The starting design is an antibody Fv raised computationally against an MGS-like domain-containing protein from Mesangiospermae, and it does not yet sit on the target in any well-defined way. All the complexes here are models, so every outcome is a prediction rather than a measurement.

The target sequence is: MLDGCVKNLHPKVHGGILARRNLKHHMEALNEHEIGTIDVVVVNLYPFYDKVSSTSGISFEDGIENIDIGGLAMIRAAAKNHRYVLVKVDPKDYPELLEYLKGNQGDEMFCRKLAWKAFECVASYCSEVSEWLWKQTGVGSIFKGRAS

The starting design is: VH: QVQLQQSDAELVKPGASVKISCKASGYTFTDYFIHWAKQKPEQGLEWIGYIDPENGVTKYNEKFKGKATLTADKSSSTAYMQLNSLTSEDSAVYFCKRTPRHHWGQGTTLTVSS VL: DIQMTQSPASLSVSVGETVTITCRASENIDDWLAWYQQKQGKSPQLLVYAADRLADGVPSRFSGSGSGTQYSLKINSLQSEDFGSYYCQHNKGDPYTFGGGTRLEIK

The predicted pose of the binder on its target:
């Protein structure tokens, strides 16, 4: 669908992430639609500047095609449901992921920290996209006092 | 093998300070919180506070503010608790604990005696 | 602050009996509850987390249950190695309050 751009936005994926496991009507809705829960979301967002930086330059259209939508949506969904969904966005944590899955005995404040780290990752990514789009506007004279 | 190795028992005089250590091994120290608890003889457990070793953020039970100071040293994977202005009421076993995926240190007995 | 009321304070029972220990929170803790076993002179060890999930290596004769403000630890077919003290603790937020403890003595 849309050359795979929306597969991570699929209702079954987001339903599996967002369902609150303690609410019977949420779990029954998943079962009715044959949707499994997703208890762990691991997303490594490729840095936007690294994707759009090149020695030969990148077209505006290619820059647009490199904007991550599905990964960001999955990160935000997992962080929103942080009580039930573990979200990992830092590649340094991948070797320990199995140990997290085996014995997560979380506390709420630790889950809140992971949610905060996830949203900081999203904010940083979006800030890079915003700065790149600014550079593509050609209205630098209007905003000259801001950018220097 | 996850391990939290606490420092040896301490015998100290009233008014002194003591620093109890909790050395972590077998896991990535900065990925978990370290909590501290107090247990007086024949009594229950009392939560003191925690530290996030990644950024140094601490939270304290109000009862222990001013009494306890929690720190962490990333380079040695060691958490510390300093107890100030000791009185006989501070005599107890003190435990460190990792969260999540709970693991307890062996305890450090503190005896405050004149 | 969330207060944890644990009962009974002590219990004397025989091997093979079934024991239930209860823990009441002063407000909803949304299953953020752990149970610990502490043997004489040792540190506590985790038995149950998230109210009803057994920690690795814990025998299936232990079970946790409850929701909201009311929680229980059940020990079926008590064994001689099960004596000691038991504590609940909520981990919904600071302060992370413990229950008063239950001393389980084997006849």
């Amino acid at each position: 669908m849309l050359d795979g751009c929306v597969k991570n936005l699929h209702p079954k994926v987001h339903g599996g992430i967002l369902a609150r496991r303690n609410l019977k009507h949420h779990m029954e809705a998943l079962n009715e639609h044959e949707i499994g829960t997703i208890d762990v979301v691991v997303v490594n967002l490729y840095p936007f500047y690294d994707k759009v930086s090149s020695t030969s330059g990148i077209s505006f259209e290619d820059g647009i095609e490199n904007i991550d939508i599905g990964g960001l949506a999955m990160i935000r969904a997992a962080a929103k449901n942080h009580r039930y969904v573990l979200v990992k966005v830092d590649p340094k944590d991948y070797p320990e992921l199995l140990e997290y899955l085996k014995g997560n005995q979380g506390d709420e404040m630790f889950c809140r920290k992971l949610a905060w780290k996830a949203f900081e990752c999203v904010a940083s990514y979006c800030s890079e996209v915003s700065e790149w789009l600014w550079k593509q506007t050609g209205v630098g004279s209007i905003f000259k006092g801001r950018a220097s | 093998q996850v391990q939290l190795q606490q420092s040896d028992a301490e015998l100290v005089k009233p008014g002194a300070s003591v620093k109890i250590s909790c050395k972590a091994s077998g896991y990535t120290f900065t990925d978990y919180f370290i909590h501290w608890a107090k247990q007086k003889p024949e009594q229950g457990l009392e939560w003191i506070g925690y530290i996030d070793p990644e950024n140094g953020v601490t939270k304290y039970n109000e009862k222990f503010k001013g009494k306890a100071t929690l720190t962490a040293d990333k380079s040695s994977s060691t958490a510390y608790m300093q107890l100030n202005s000791l009185t006989s009421e501070d005599s107890a076993v003190y435990f460190c604990k990792r969260t999540p995926r709970h693991h307890w240190g062996q305890g450090t007995t503190l005896t405050v005696s004149s | 602050d969330i207060q944890m009321t644990q009962s009974p304070a002590s219990l004397s029972v025989s091997v093979g009996e079934t024991v239930t220990i209860t823990c009441r929170a002063s407000e909803n803790i949304d299953d953020w509850l752990a149970w610990y076993q502490q043997k004489q002179g040792k540190s506590p060890q985790l038995l149950v987390y998230a109210a009803d999930r057994l920690a690795d290596g814990v025998p299936s004769r232990f079970s946790g249950s409850g929701s909201g403000t009311q929680y229980s630890l059940k020990i079926n077919s008590l064994q001689s190695e099960d004596f000691g003290s038991y504590y609940c603790q909520h981990n919904k937020g600071d302060p992370y309050t413990f229950g008063g403890g239950t001393r389980l003595e084997i006849k």

Binder residues carry the prefix H: or L: for the heavy or light chain, and target residues carry none. Numbering runs sequentially along each chain.

The first mutant is H:R101P + L:D31N + L:Y96R, in CDR-H3, CDR-L1 and CDR-L3. Without a settled pose, none of the old residues has a known partner. The mutant is expected to be a weaker binder than the start. It finds no reliable placement either, so there are no contacts to explain the drop.

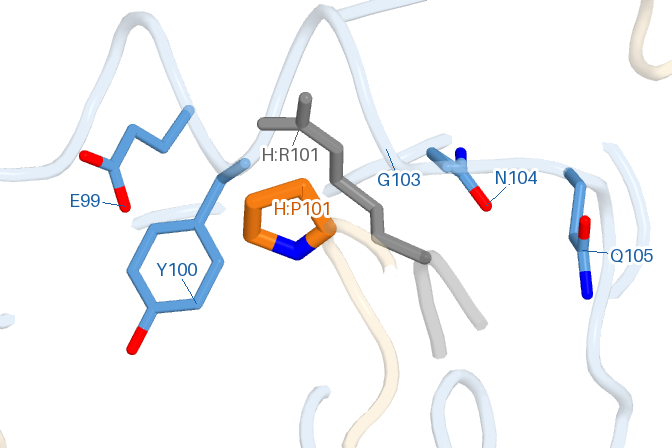
H:R101P near target Glu99, Tyr100 and Gln105, with the old side chain gray, the new one orange and target residues blue. Throughout, dashed lines are the polar contacts of just the one model drawn; the text goes by what most predictions agree on, which may be fewer bonds.

Again from the start, H:T28R + H:F33V + H:E54Q alters CDR-H1 and CDR-H2, at residues with no established contacts. A weaker binder is again expected. The pose stays unresolved, and the start remains the running best.

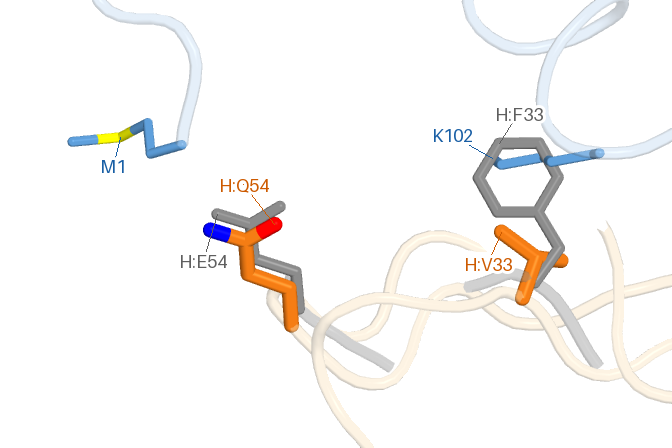
H:F33V and H:E54Q with target Met1 and Lys102, the old binder superposed on the new pose.

H:D31K + H:P100Q + L:D31N replaces an aspartate in each CDR1 and a proline in CDR-H3, all so far without defined partners. This mutant is expected to be a stronger binder and becomes the running best. A pose now emerges. H:Lys31 forms a salt bridge with Asp93, despite the nearby positive charge of Lys117. H:Gln100 lies against Tyr100 and Gln105 and hydrogen-bonds to the Gly106 backbone, while L:Asn31 only grazes Asn22 and Arg83. Reversing the charge near Asp93 plausibly helps, though the three mutations cannot be separated.

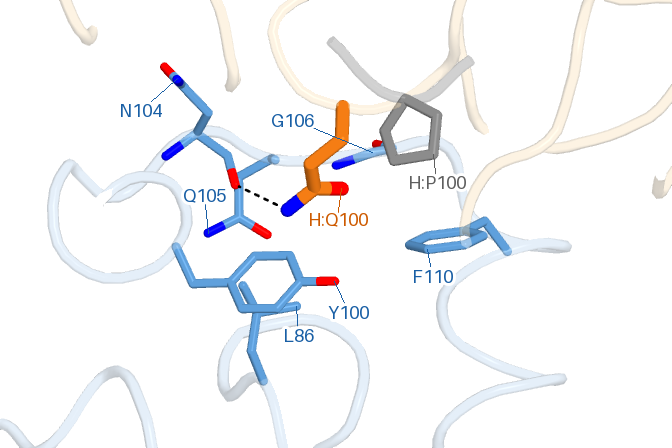
H:P100Q among target Tyr100, Asn104, Gln105, Gly106 and Phe110.

L:Y49R changes a framework tyrosine beside CDR-L2 that rests against Asn104 and Gln105. A stronger binder is expected, and the mutation is carried forward. The arginine hydrogen-bonds to the backbone of Leu101, Lys102 and Asn104 and lies along Lys102 and Gly103. A target helix ends here, and the guanidinium probably suits its exposed carbonyls better than a phenol does. The heavy chain adjusts too: H:Thr99 and H:Gln100 gain contacts with Asp107, while H:Tyr32 loses Glu96 and its hydrogen bond to Tyr100.

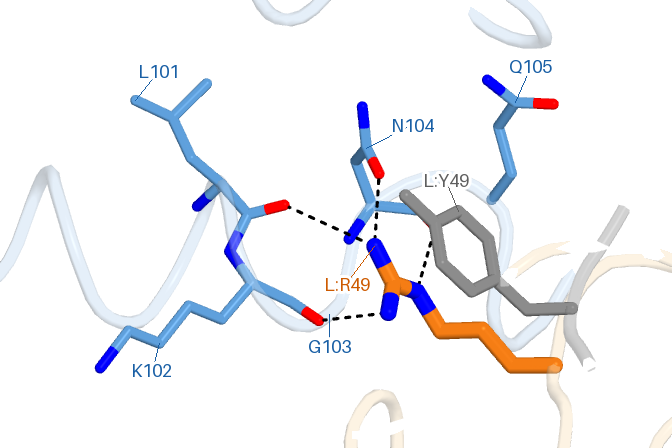
L:Y49R beside the target stretch from Leu101 to Gln105.

H:Q100G + H:R101L rewrites the middle of CDR-H3. H:Gln100 hydrogen-bonds to the backbone of Gly103, Gly106 and Asp107 and touches Phe110, and H:Arg101 pairs with Glu99 while lying over Lys102 and Gly103. The result is expected to be a weaker binder. The glycine and leucine only skim the surface around Asn104, and the neighbors H:Thr99 and H:His102 lose their hydrogen bonds to Asp107 and Gly106. A more flexible, poorly fitting loop is a likely cause, and the running best keeps both old residues.

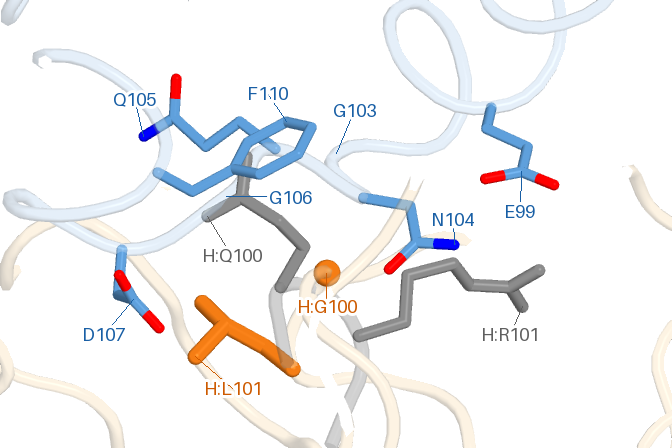
H:Q100G and H:R101L with target Glu99, Gly103 to Asp107, and Phe110.

In H:T28V + H:F33L + L:Y96V, the threonine being replaced hydrogen-bonds to Glu96, the phenylalanine nestles against Met109, Phe110 and Lys113, and the tyrosine hydrogen-bonds to Asp107. This combination is expected to be a much weaker binder and is set aside. No dependable pose remains. Losing hydroxyls that face carboxylates, along with aromatic surface, could account for that, but no one mutation can be blamed.

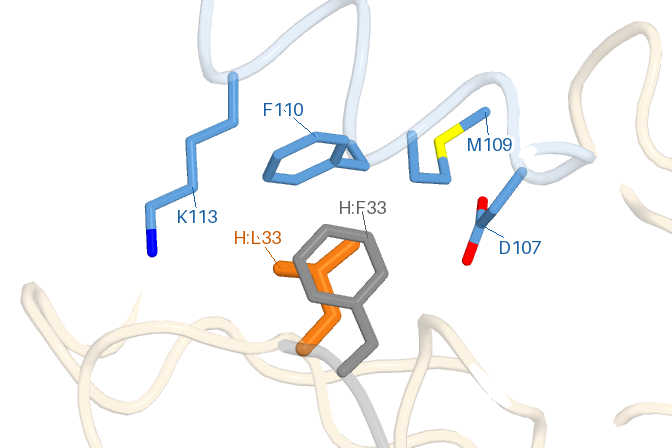
H:F33L with target Asp107, Met109, Phe110 and Lys113.

L:Y96R on its own replaces the CDR-L3 tyrosine that touches and hydrogen-bonds to Asp107. Here too a much weaker binder is expected, and the running best stands. Arginine might seem a natural partner for an aspartate, yet the pose is lost. The site apparently needs the ring's shape and well-placed hydroxyl more than an opposite charge.

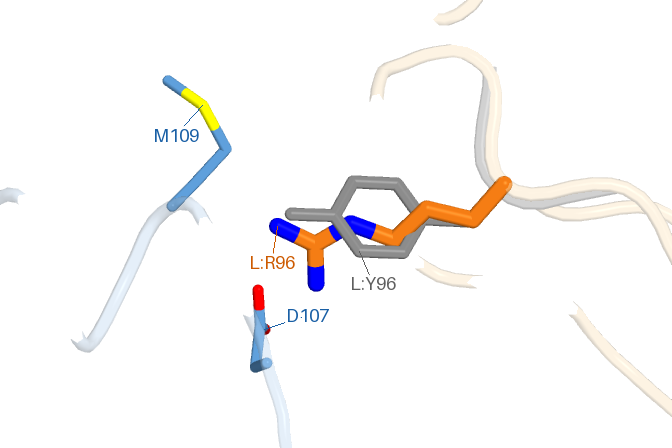
L:Y96R with target Asp107 and Met109, the mutant superposed on the earlier design's pose.

L:W32R exchanges a CDR-L1 tryptophan that spreads across Arg83, Gln105 through Glu108, and Cys111. The mutant is expected to be a far weaker binder, so the tryptophan stays. The Fv no longer docks consistently. A slender, flexible arginine probably cannot cover what the indole does, and it would bring positive charge close to Arg83.

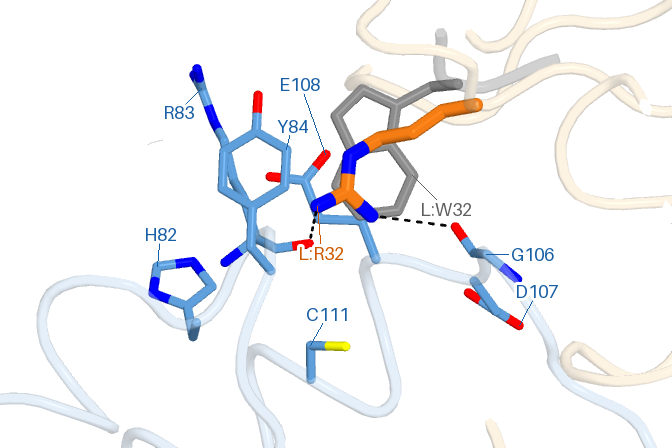
L:W32R with target Arg83, Gly106, Asp107, Glu108 and Cys111.

H:Y32W + H:Q100P enlarges a CDR-H1 aromatic that touches Tyr100 and Phe110, and restores proline where glutamine hydrogen-bonds to the backbone of the Gly103 to Asp107 stretch. The pair is expected to make a stronger binder and gives the new running best. H:Trp32 hydrogen-bonds to Glu96 and lies against Glu96, Glu99 and Tyr100, and H:Lys31 gains a salt bridge to Asp90. H:Pro100 still touches Gly103, Gly106 and Phe110, without the glutamine's hydrogen bonds, so those seem dispensable. The broader indole, a stiffer CDR-H3 or both may be responsible.

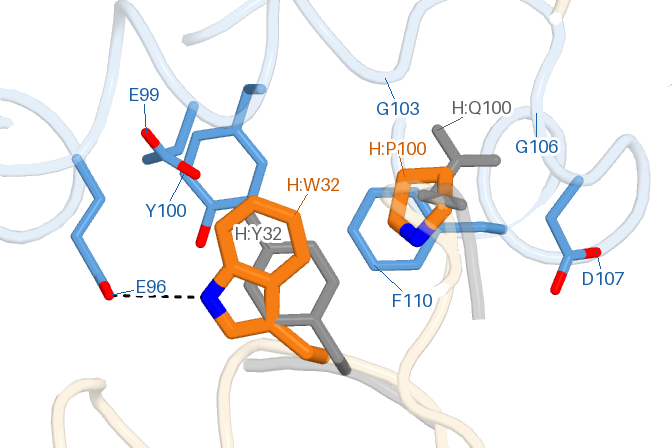
H:Q100P and H:Y32W with target Glu96, Glu99, Tyr100, Gly103, Gly106 and Phe110.

L:D30L + L:W32N changes an aspartate that hydrogen-bonds to Asn22, together with the tryptophan lying between Arg83 and Glu108. The expectation is a much weaker binder, and neither mutation is kept. The pose dissolves, as it does with arginine at L:32, which makes the missing indole the likelier cause.

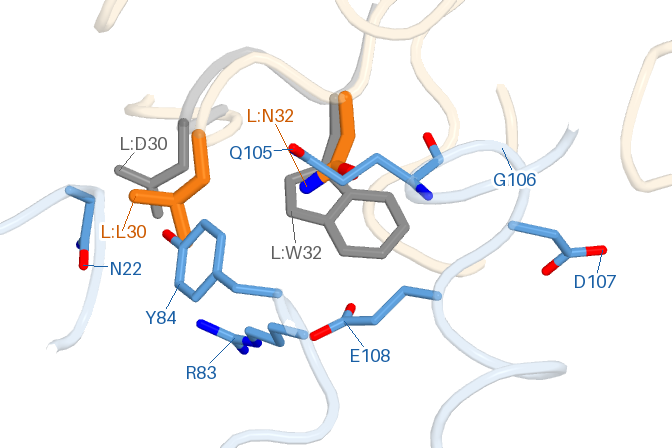
L:W32N and L:D30L with target Asn22, Arg83 and Gln105 to Glu108, the mutant superposed on the earlier design's pose.

L:D94Q neutralizes a CDR-L3 aspartate that has no lasting contact with the target. It is expected to be a far weaker binder, leaving the running best unchanged. The model loses its defined pose, which the contacts do not explain. An effect on loop shape or overall charge is possible.

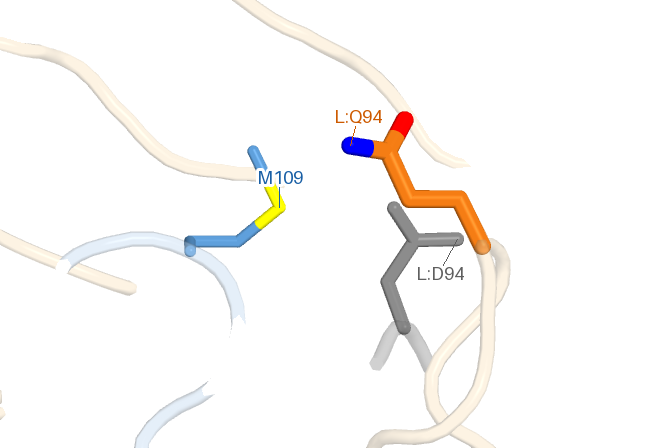
L:D94Q near target Met109.

H:R101D + L:D30I + L:N91S replaces the arginine paired with Glu99, the aspartate bonded to Asn22, and an asparagine that touches Gly106 and makes a backbone-to-backbone hydrogen bond with Glu108. Binding is expected to be about the same, and the running best is retained. H:Asp101 now puts a like charge near Glu99, but L:Ile30 leans on Arg83, and L:Ser91 keeps the Glu108 bond while adding one to the Gln105 backbone. Either gains offset losses, or the Glu99 and Asn22 contacts matter less than they appear to.

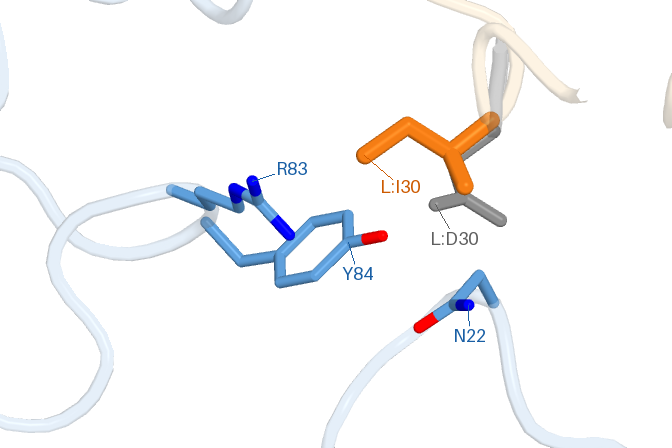
L:D30I with target Asn22, Arg83 and Tyr84.

H:D52N + L:A50P + L:K92Y involves a CDR-H2 aspartate salt-bridged to Lys113, a CDR-L2 alanine against Gln105, and a CDR-L3 lysine close to Arg83. This mutant is expected to be a much weaker binder and is not carried forward. It has no stable placement, even though it removes a like-charge pair. The lost salt bridge, a proline distorting CDR-L2 or the tyrosine's bulk could each be the reason.

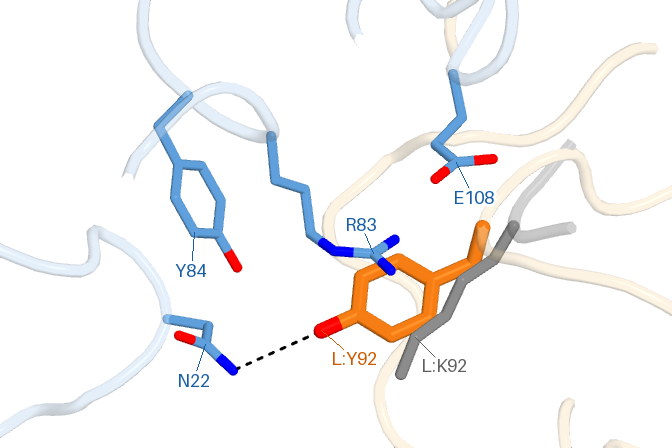
L:K92Y with target Asn22, Arg83, Tyr84 and Glu108.

H:K31D + H:W32Y + L:N91D reverts the lysine bridging Asp90 and Asp93 and the tryptophan on Glu96, Glu99 and Tyr100, and adds a charge at the asparagine beside Gly106 and Glu108. A far weaker binder is expected, so the running best holds. The pose disappears. Both new aspartates would face acidic parts of the target, making repulsion a reasonable inference, though the smaller ring may contribute.

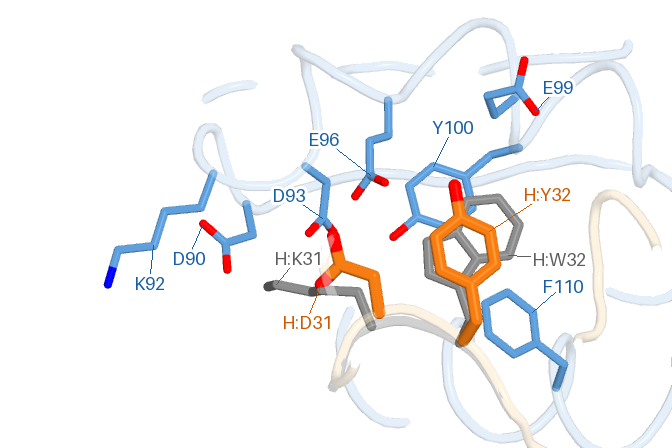
H:K31D and H:W32Y with target Asp90, Asp93, Glu96, Glu99 and Tyr100, the mutant superposed on the earlier design's pose.

H:R101K + H:H102Q + L:N31A alters the arginine on Glu99, a histidine hydrogen-bonded to the Gly106 backbone, and an asparagine that just brushes Gln105. The mutant is expected to be a comparable binder and does not displace the running best. H:Lys101 covers the same residues without the salt bridge, H:Gln102 makes no persistent contact, and L:Ala31 still brushes Gln105. L:Asn91 picks up a hydrogen bond to the Gly106 backbone, which may compensate.

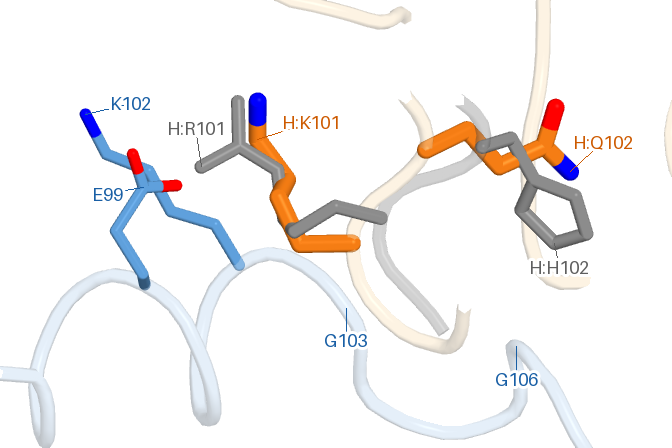
H:R101K and H:H102Q with target Glu99, Lys102, Gly103 and Gly106.

H:T28N replaces a CDR-H1 threonine that hydrogen-bonds to Glu96 through both its side chain and its backbone. No real change in binding is expected, and the threonine stays. The asparagine keeps only the backbone bond, suggesting that the hydroxyl adds little.

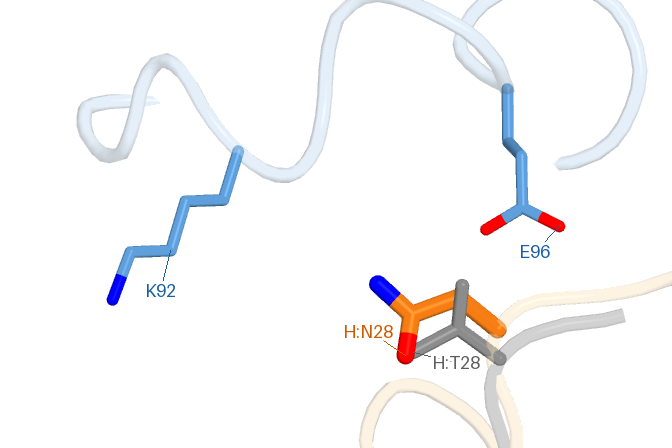
H:T28N with target Lys92 and Glu96.

The best design overall is therefore the one produced by H:Y32W + H:Q100P. With H:Pro100 restored, it differs from the start by H:D31K + H:Y32W + L:D31N + L:Y49R. It has a confidently modeled interface and is expected to be a much stronger binder than the start.

Its sequence is: VH: QVQLQQSDAELVKPGASVKISCKASGYTFTKWFIHWAKQKPEQGLEWIGYIDPENGVTKYNEKFKGKATLTADKSSSTAYMQLNSLTSEDSAVYFCKRTPRHHWGQGTTLTVSS VL: DIQMTQSPASLSVSVGETVTITCRASENIDNWLAWYQQKQGKSPQLLVRAADRLADGVPSRFSGSGSGTQYSLKINSLQSEDFGSYYCQHNKGDPYTFGGGTRLEIK

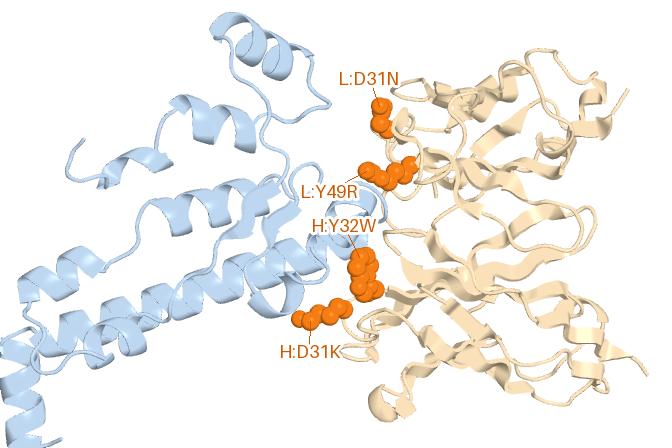
The whole final complex, with the target pale blue, the binder pale orange and side chains that differ from the start as orange spheres.

The predictions favor a binder that grips the target's Asn104 to Asp107 loop and the helices on either side. The clearest preferences, each tested alone, are tryptophan at L:32 across Arg83 and the loop, tyrosine at L:96 against Asp107, and arginine at L:49 for the backbone at the helix end. Aspartate is also preferred at L:94, for reasons the contacts leave open.

Mutations made in combination point, less firmly, to lysine at H:31 facing Asp90 and Asp93, tryptophan at H:32 over Glu96 to Tyr100, and proline or glutamine at H:100. They also support phenylalanine at H:33 on Met109 and Phe110, and an acid at H:52 for Lys113, a residue that H:Glu54 also pairs with. H:28, H:101, H:102, L:30 and L:31 appear more forgiving of some substitutions. The predictions argue against shrinking the interface aromatics or trading them for arginine, putting glycine at H:100, and placing acids at H:31 or L:91 opposite the target's own carboxylates.